Design changes in a minibinder against a Bacillota VTC domain-containing protein

The target was a VTC domain-containing protein from Bacillota.

Target sequence: MTTDRPPVWRHEYKHWITPQEDWVLTRRLERLFEADRHAGPGGVYRVNSLYFDTPADTALRQKLDGVDRREKFRLRYYGQDTGFLRLEKKSKQNGLCQKQSARLSEDEVRRLLAGQIDFLLHSGRPLLVELYSKMRAGLRPRTVVRYDRQAFVYRPGNVRITLDRALRRGNGPADFLDPEALACTVAPGGTILEVKYDAFLPDLVRMAVQVPGRRAGAWSKYAACRKWE

Starting binder sequence: DFIYFKFDKEELEKAKKELMDILKEDKDGPSEKTKRKIRKFVSKLLKENGFSEEFIEEIKEFSLEQLENLFFLMEDLAIENLKEKEEKN

Co-folded model of the target and the binder:
């Protein structure tokens, strides 16, 4: 019950796609695959994230430079449910990605945003203690990123396919816990297609997500939001 | 990598007509005979386009609806390939 699947290294690729391509892919995906269990009626849900970075923009520069080993921290909740918050560490190494997570209460996140971080150390929880160390070294909340996600799953290959739409940047970390806060549109008219899988990508999925003339790349919602700051 | 289908426009229309003809044989819902014909037809198209035997084995468990959806996906990809050829010429 509290023992989630252990973190595993997975394959991931991303495409920025046009509204026309989004429409085509959505039709295919809805016909071929089951919606992810996080989806409510309509299959779409808001993702709200608060990304951390250093004053020297370490995480941003690593992403833009395409370094082979990188990590980033973020806080996340879905829809308007600030009662279920997660700290996530996303790591990328040798082309593979991994996600570690730990739950935080809304009160804990409010204390973190106010700079009151000693509870992270005293928690005894490894990911929170790691965040404490990074924050003592200069890591801090930086950018709120929000988007609307439609997600699909396919059991062979443990595949997850997402279409992330209406990417927007918040005005600052203080807005994170307010799902109604105003936000600036980023990269209008586009959608980010993401495909994550374990050891192999089934041919059915390869066919369904194929976008002519595009290559998978190191596309980043965080970097896109910082570009338009 | 990209999956390309080796259909010209005439071949695609022939394949579409063949599928429609098979579906017309059973209007009361999927029969096992019709499902078997559709599966053989889709499997043949996949083999002609170089798909693995593993994938062809996987579709043996598909419903008629899943087989139809797979054919429509193959059609979409074939149309995209034809459009790419026109744009390069």
């Amino acid at each position: 019950m509290t023992t989630d699947r252990p973190p595993v290294w997975r394959h991931e690729y991303k495409h920025w796609i046009t509204p026309q391509e989004d429409w085509v892919l959505t039709r295919r995906l809805e016909r071929l695959f089951e919606a992810d269990r996080h989806a409510g009626p309509g299959g779409v849900y808001r993702v709200n994230s608060l990304y951390f970075d250093t004053p020297a923009d370490t995480a941003l520069r690593q992403k833009l430079d395409g370094v082979d080993r990188r990590e980033k921290f973020r806080l996340r909740y879905y829809g308007q449910d600030t009662g279920f918050l997660r700290l996530e560490k996303k790591s990328k190494q040798n082309g593979l990605c991994q996600k570690q997570s730990a739950r935080l209460s809304e009160d804990e996140v409010r204390r973190l945003l106010a700079g009151q971080i000693d509870f992270l150390l005293h928690s005894g929880r490894p990911l929170l203690v790691e965040l404490y160390s990074k924050m003592r070294a200069g890591l801090r909340p930086r950018t709120v990123v929000r988007y609307d996600r439609q997600a699909f799953v396919y059991r062979p290959g443990n595949v997850r396919i997402t279409l992330d739409r209406a990417l927007r940047r918040g005005n600052g970390p203080a807005d994170f816990l307010d799902p109604e806060a105003l936000a600036c549109t980023v990269a209008p008219g586009g959608t980010i297609l993401e495909v994550k899988y374990d050891a192999f990508l089934p041919d059915l999925v390869r066919m369904a997500v194929q976008v002519p003339g595009r290559r998978a790349g190191a596309w980043s919602k965080y970097a896109a939001c910082r570009k338009w700051e | 990598d990209f999956i390309y289908f080796k259909f010209d426009k005439e071949e695609l229309e022939k394949a579409k007509k063949e599928l429609m003809d098979i579906l017309k044989e059973d209007k009361d819902g999927p029969s096992e005979k019709t499902k078997r014909k559709i599966r053989k037809f889709v499997s043949k198209l996949l083999k002609e386009n170089g798909f693995s035997e593993e994938f062809i084995e996987e579709i043996k468990e598909f419903s008629l609806e899943q087989l139809e959806n797979l054919f429509f996906l193959m059609e979409d990809l074939a149309i995209e390939n034809l459009k790419e050829k026109e744009e390069k010429n």

All structures and binding effects described here were predicted, and none were measured.

The first design, E58F/N69M, was less likely to bind than the starting binder, by the model. In the binder's third helix, Glu58 had hydrogen-bonded to target Tyr154, whereas Phe58 lay against Tyr154 and Pro156. In the fourth helix, Met69 exchanged the hydrogen bonds between Asn69 and target Arg31 for packing against Arg28, Arg31 and Leu32. The added nonpolar surface apparently did not pay off, though neither change could be blamed alone. The starting binder remained the parent, the best design so far.

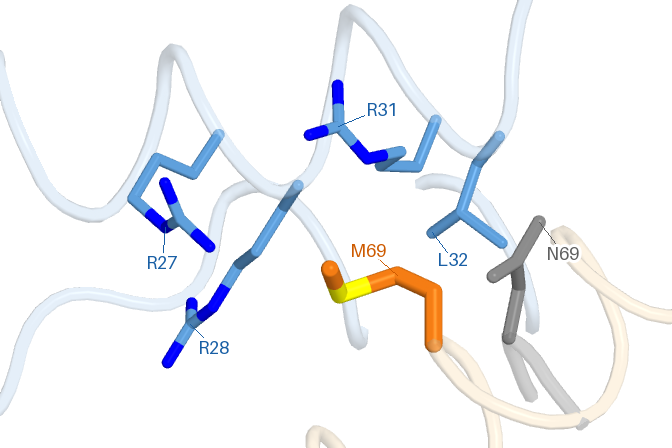
N69M is shown near target Arg27, Arg28, Arg31 and Leu32, with the old side chain gray, the new one orange and the target residues blue. Throughout, dashed lines are the polar contacts of just the one model drawn; the description keeps to bonds found in a majority of the models.

N69A alone was predicted to stabilize the complex. Ala69 also gave up the hydrogen bonds to target Arg31, but it sat against Arg31 and Leu32, and binder Gln66 gained a hydrogen bond to the Leu32 backbone. A small side chain may have let the fourth helix settle more comfortably on this patch. The hydrogen bonds of Asn69 were evidently dispensable, and this design became the parent.

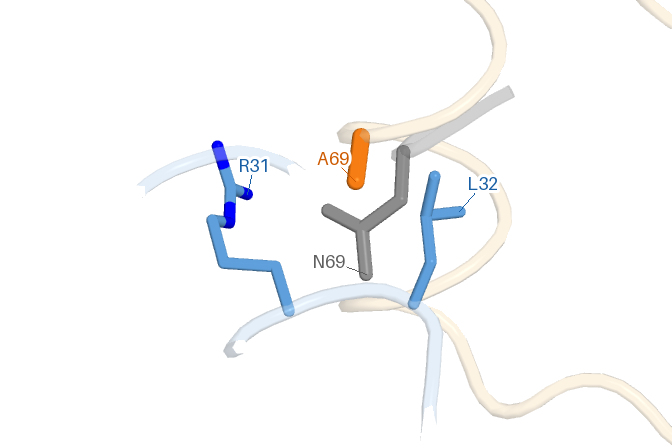
N69A is shown with target Arg31 and Leu32.

With E54Q/E68K, predicted binding was stronger. Binder position 54, in the third helix, had no lasting contact with the target before or after. In the fourth helix, Glu68 had formed a salt bridge with target Arg31, which Lys68 only grazed. Meanwhile, binder Glu58 gained packing against target Tyr154 and Pro156. Losing a salt bridge would not normally help, so the contacts at the changed positions did not explain the gain. Both changes were carried forward.

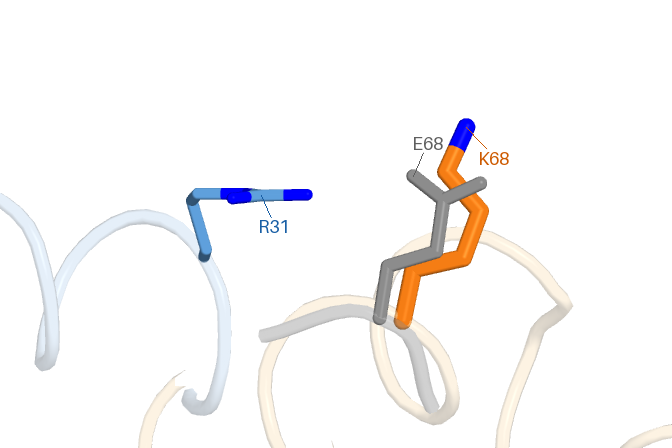
E68K is shown beside target Arg31.

I3Q was strongly disfavored by the calculation. Ile3, in the binder's N-terminal loop, had nestled against target Asp203, Arg206 and Met207 and made a backbone hydrogen bond to Gln210. Gln3 kept no stable contact, and its neighbors loosened too: binder Asp1 lost its backbone hydrogen bond to target Arg206, and binder Phe2 left Val211 and Pro212. The branched, nonpolar isoleucine probably anchored this whole stretch. The parent was kept.

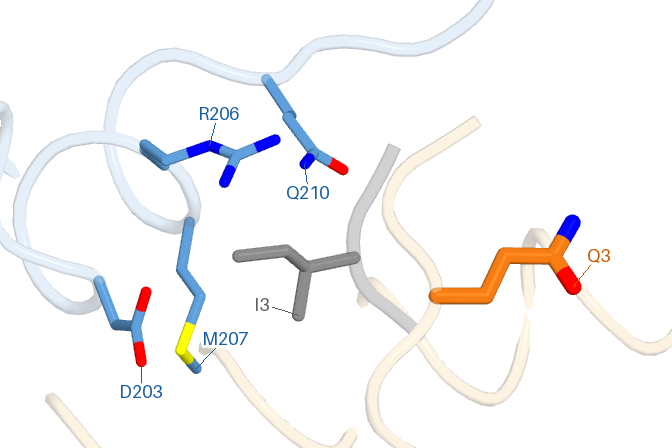
I3Q is shown among target Asp203, Arg206, Met207 and Gln210.

Q66N/E80L made predicted binding much weaker. Both positions lay in the binder's fourth helix. Gln66 had rested against target Leu32 and hydrogen-bonded to its backbone, while Asn66, shorter by a methylene, bonded to the Arg31 backbone instead. Leu80 touched target Pro212, as Glu80 had, and binder Glu58 lost its packing with target Tyr154. The shorter reach at position 66 was a plausible cause, but it was not tested alone. Neither change was retained.

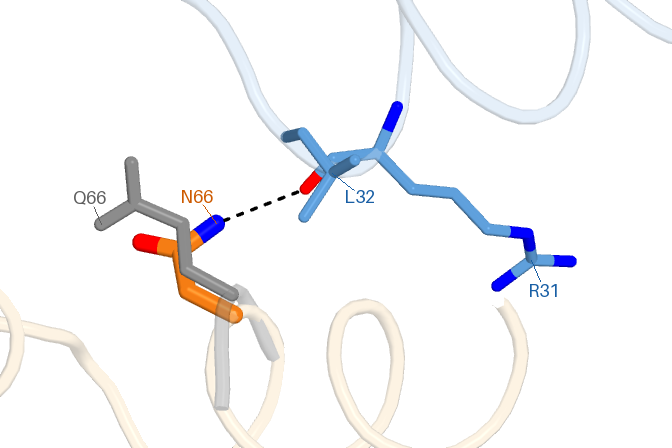
Q66N is shown next to target Arg31 and Leu32.

The calculation disfavored E58K/D76F. Binder Lys58 lost the hydrogen bond that glutamate had made to target Tyr154 and only brushed Tyr154 and Pro156. In the fourth helix, Asp76 had been in marginal contact with target Arg28, whereas Phe76 met Pro212. Binder Phe2, Phe51 and Phe55 each lost some packing as well. Lysine's charged side chain cannot accept a hydrogen bond from tyrosine, which may have contributed. The parent stayed as it was.

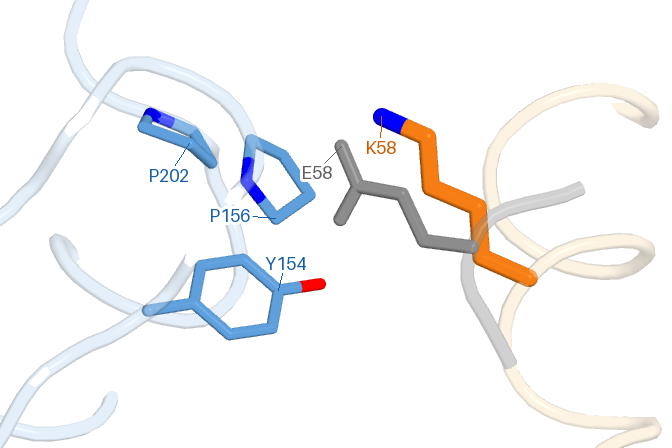
E58K is shown with target Tyr154, Pro156 and Pro202.

F51Y/A69V was predicted to destabilize the complex considerably. The changed residues kept their partners: target Asp203 and Met207 for the binder's loop residue Tyr51, and target Arg31 and Leu32 for Val69. Binder Met74 gained contact with Met207, but the N-terminal loop lost contacts with target Arg206, Met207 and Val211. The added hydroxyl or the bulkier, branched valine might have shifted the binder, though the local contacts did not distinguish these possibilities. The design was set aside.

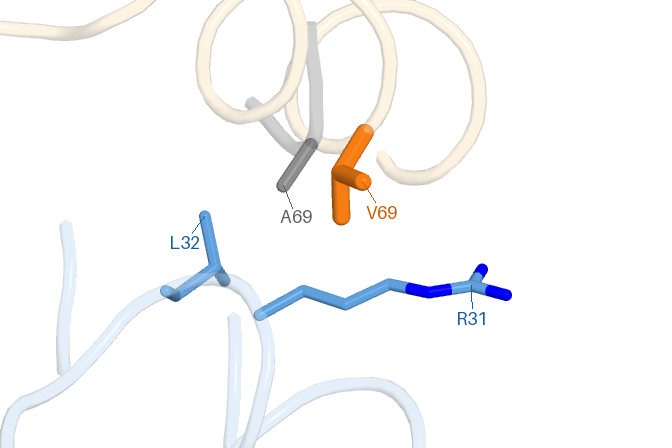
A69V is shown beside target Arg31 and Leu32.

F51L left predicted binding about the same. Binder Leu51 stayed against target Asp203 but no longer reached Met207. The aromatic ring thus seemed unnecessary in this loop, perhaps because other nonpolar binder residues still covered the methionine. With no gain predicted, the parent kept Phe51.

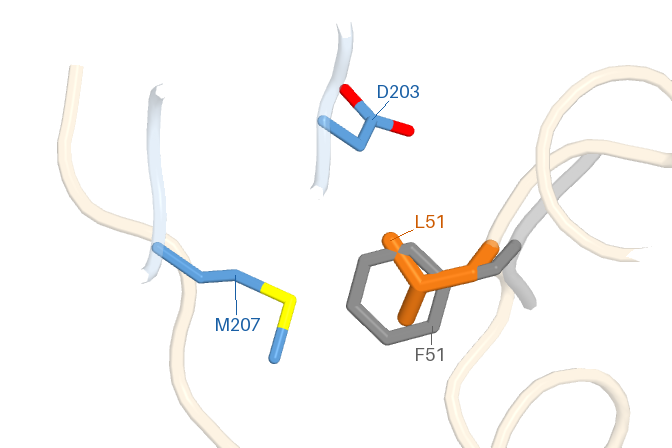
F51L is shown with target Asp203 and Met207.

By the model, E65K/K68H was less likely to bind than the parent. Glu65, in the binder's fourth helix, had formed a salt bridge with target Arg31. Lys65 merely lay alongside that arginine, and His68 lost even the faint contact that Lys68 had made with it. Replacing an attractive charge pair with like charges was a reasonable explanation, although the histidine's share was unknown. Both changes were dropped.

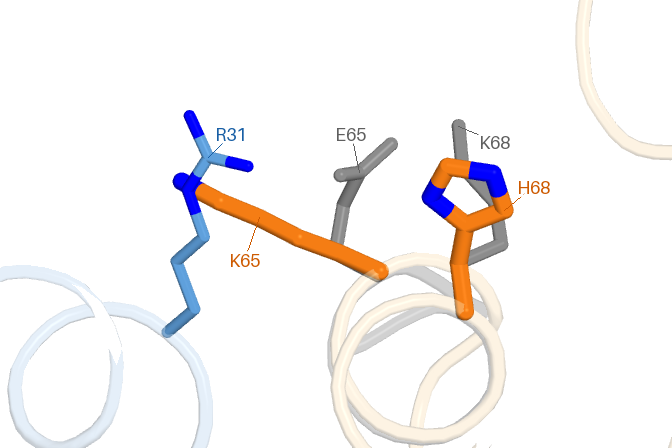
E65K/K68H is shown near target Arg31.

K9R/F72D was favored by the calculation. Position 9, in the binder's first helix, had no persistent target contact as either lysine or arginine. In the fourth helix, Phe72 had only skimmed target Arg31, whereas Asp72 formed a salt bridge with it. Trading an underused ring for a complementary charge was the likelier source of the gain, though no design separated it from K9R. This design became the parent.

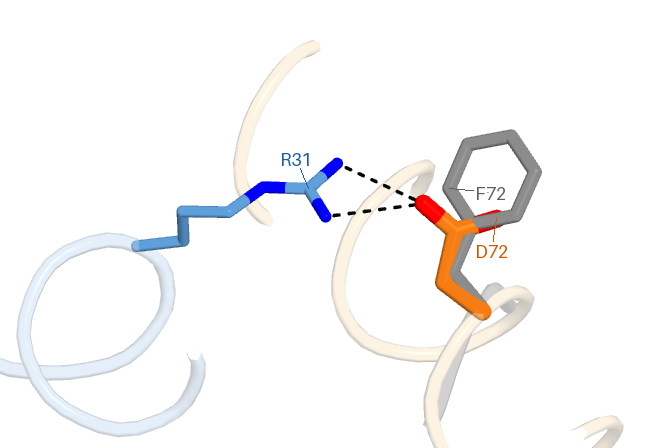
F72D is shown beside target Arg31.

Q66N/L73F was far less likely to bind, by the model. In the parent, binder Gln66 had engaged target Leu32, and Leu73, on the same helix, had fitted among target Arg28, Met207 and Ala208. The changed binder could not be placed reliably on the target, so its contacts could not be read. Phenylalanine may have been too large for that site, but Q66N had also appeared in an earlier, strongly disfavored design. The parent was retained.

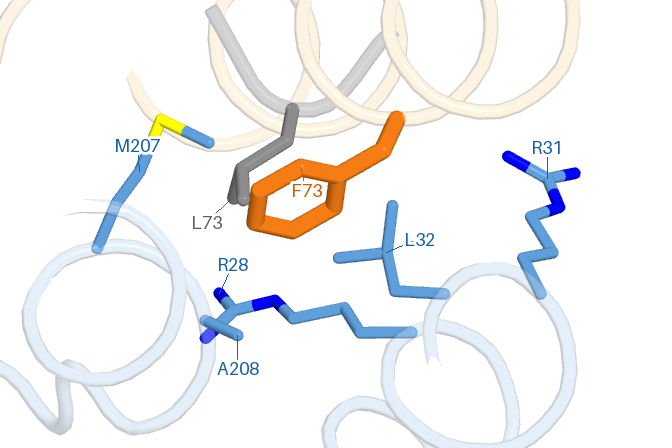
L73F is shown with target Arg28, Arg31, Leu32, Met207 and Ala208.

F2N was neither favored nor disfavored to any clear degree by the calculation. Phe2, in the binder's N-terminal loop, had touched target Gln210 and Pro212, while Asn2 touched only Gln210. Since a small polar residue served about as well, the ring's contact with the proline probably contributed little. The change was not adopted.

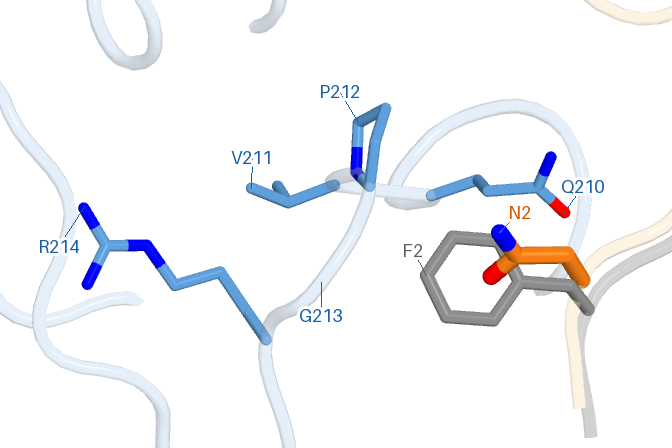
F2N is shown along target Gln210, Val211, Pro212, Gly213 and Arg214.

Predicted binding was weaker with L77F. Leu77, in the binder's fourth helix, had leaned on target Met207. Phe77 kept that contact and extended to Arg28 and Gln210, but the salt bridge that binder Asp76 made with target Arg28 in this parent disappeared. The larger ring may have disturbed the arginine, costing more than the broader contact returned. Leu77 was kept.

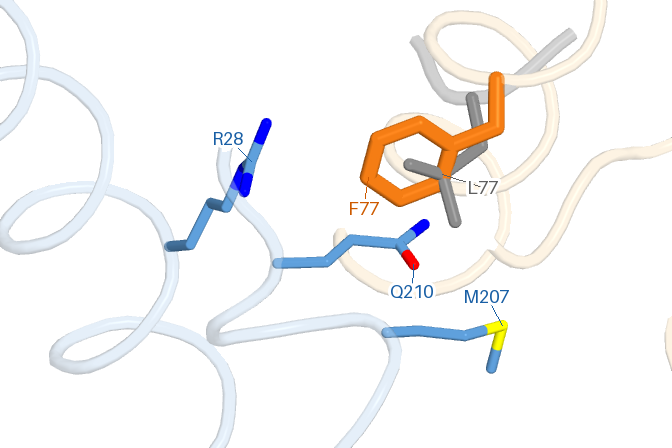
L77F is shown among target Arg28, Met207 and Gln210.

I3T/L70F was predicted to destabilize the complex greatly. Of the contacts made by binder Ile3, threonine retained only a glancing touch on target Arg206. In the fourth helix, Leu70 had lightly touched target Leu32, Leu204 and Met207, and Phe70 settled against Leu204. Binder Phe51 and Phe55 lost target Asp203 and Met207, respectively. Threonine is branched like isoleucine but smaller and polar, so the result fitted a need for nonpolar bulk at position 3, although Phe70 may have contributed. The parent was unchanged.

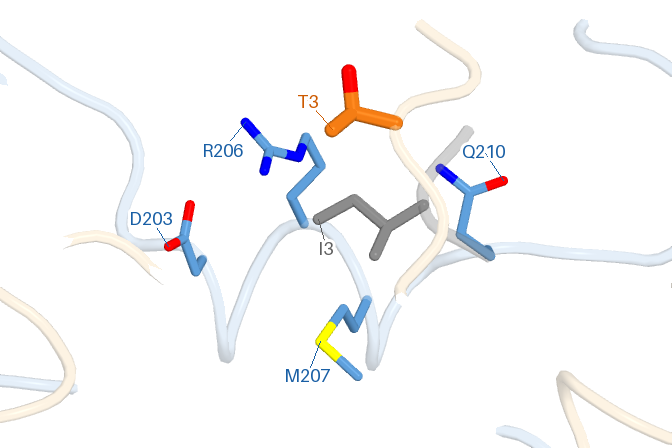
I3T is shown with target Asp203, Arg206, Met207 and Gln210.

F2I was about as likely to bind as the parent, by the model. Like asparagine before it, binder Ile2 kept the contact with target Gln210 and lost the one with Pro212. Aromatic, aliphatic and polar residues had now fared alike here, suggesting that this side chain mattered much less than its neighbor at position 3. Phe2 stayed.

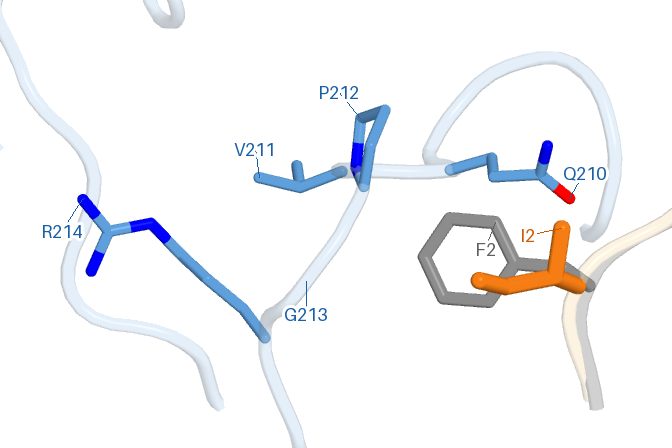
F2I is shown near target Gln210, Val211, Pro212, Gly213 and Arg214.

For F5A/F62Y, predicted binding was far weaker. Both were loop positions in the binder. Phe5 had covered target Met207, with which Ala5 made no lasting contact. Phe62 had lain against target Tyr154 and Leu204, and Tyr62 kept Leu204 while hydrogen-bonding to Tyr154. Binder Gln54 and Met74 picked up target Phe200 and Met207, respectively, but binder Asp1, Phe51 and Phe55 all lost contacts. Removing the Phe5 ring may have unsettled the nonpolar cluster around Met207, though the new hydroxyl could not be ruled out. Neither change was kept.

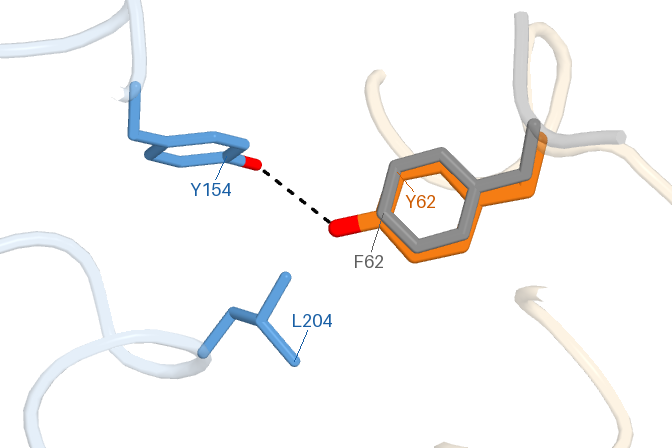
F62Y is shown with target Tyr154 and Leu204.

The best design overall was the parent formed by adding K9R/F72D, which carried K9R/E54Q/E68K/N69A/F72D relative to the start. Its predicted binding was much stronger than that of the starting binder, and its interface was modelled with confidence.

Final binder sequence: DFIYFKFDREELEKAKKELMDILKEDKDGPSEKTKRKIRKFVSKLLKENGFSEQFIEEIKEFSLEQLKALFDLMEDLAIENLKEKEEKN

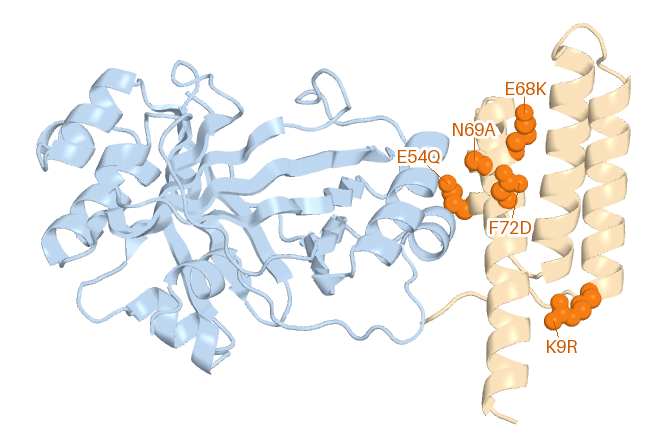
The whole final complex is shown with the target pale blue, the binder pale orange and the side chains that differ from the start as orange spheres.

Taken together, the predictions favored nonpolar cover over target Leu204 and Met207, supplied by binder Ile3, Phe5, Phe51, Phe55, Phe62, Leu73 and Leu77. The evidence was clearest for a bulky nonpolar residue at position 3 and for leucine over phenylalanine at 77. Position 51 tolerated leucine, and position 2 accepted both polar and nonpolar replacements.

Beside that patch, the predictions favored acidic binder residues facing the target's arginines, with Glu65 and Asp72 at Arg31 and Asp76 at Arg28, although an acid at 68 was dispensable. They also favored a small alanine at binder position 69, Gln66 reaching the backbone of target Leu32, and binder Glu58 hydrogen-bonding to target Tyr154. They argued against a polar residue at binder position 3 and extra bulk at 77. Less certainly, because the changes came in pairs, they argued against lysine at 58 or 65, shorter side chains at 5 or 66, and larger ones at 69, 70 or 73.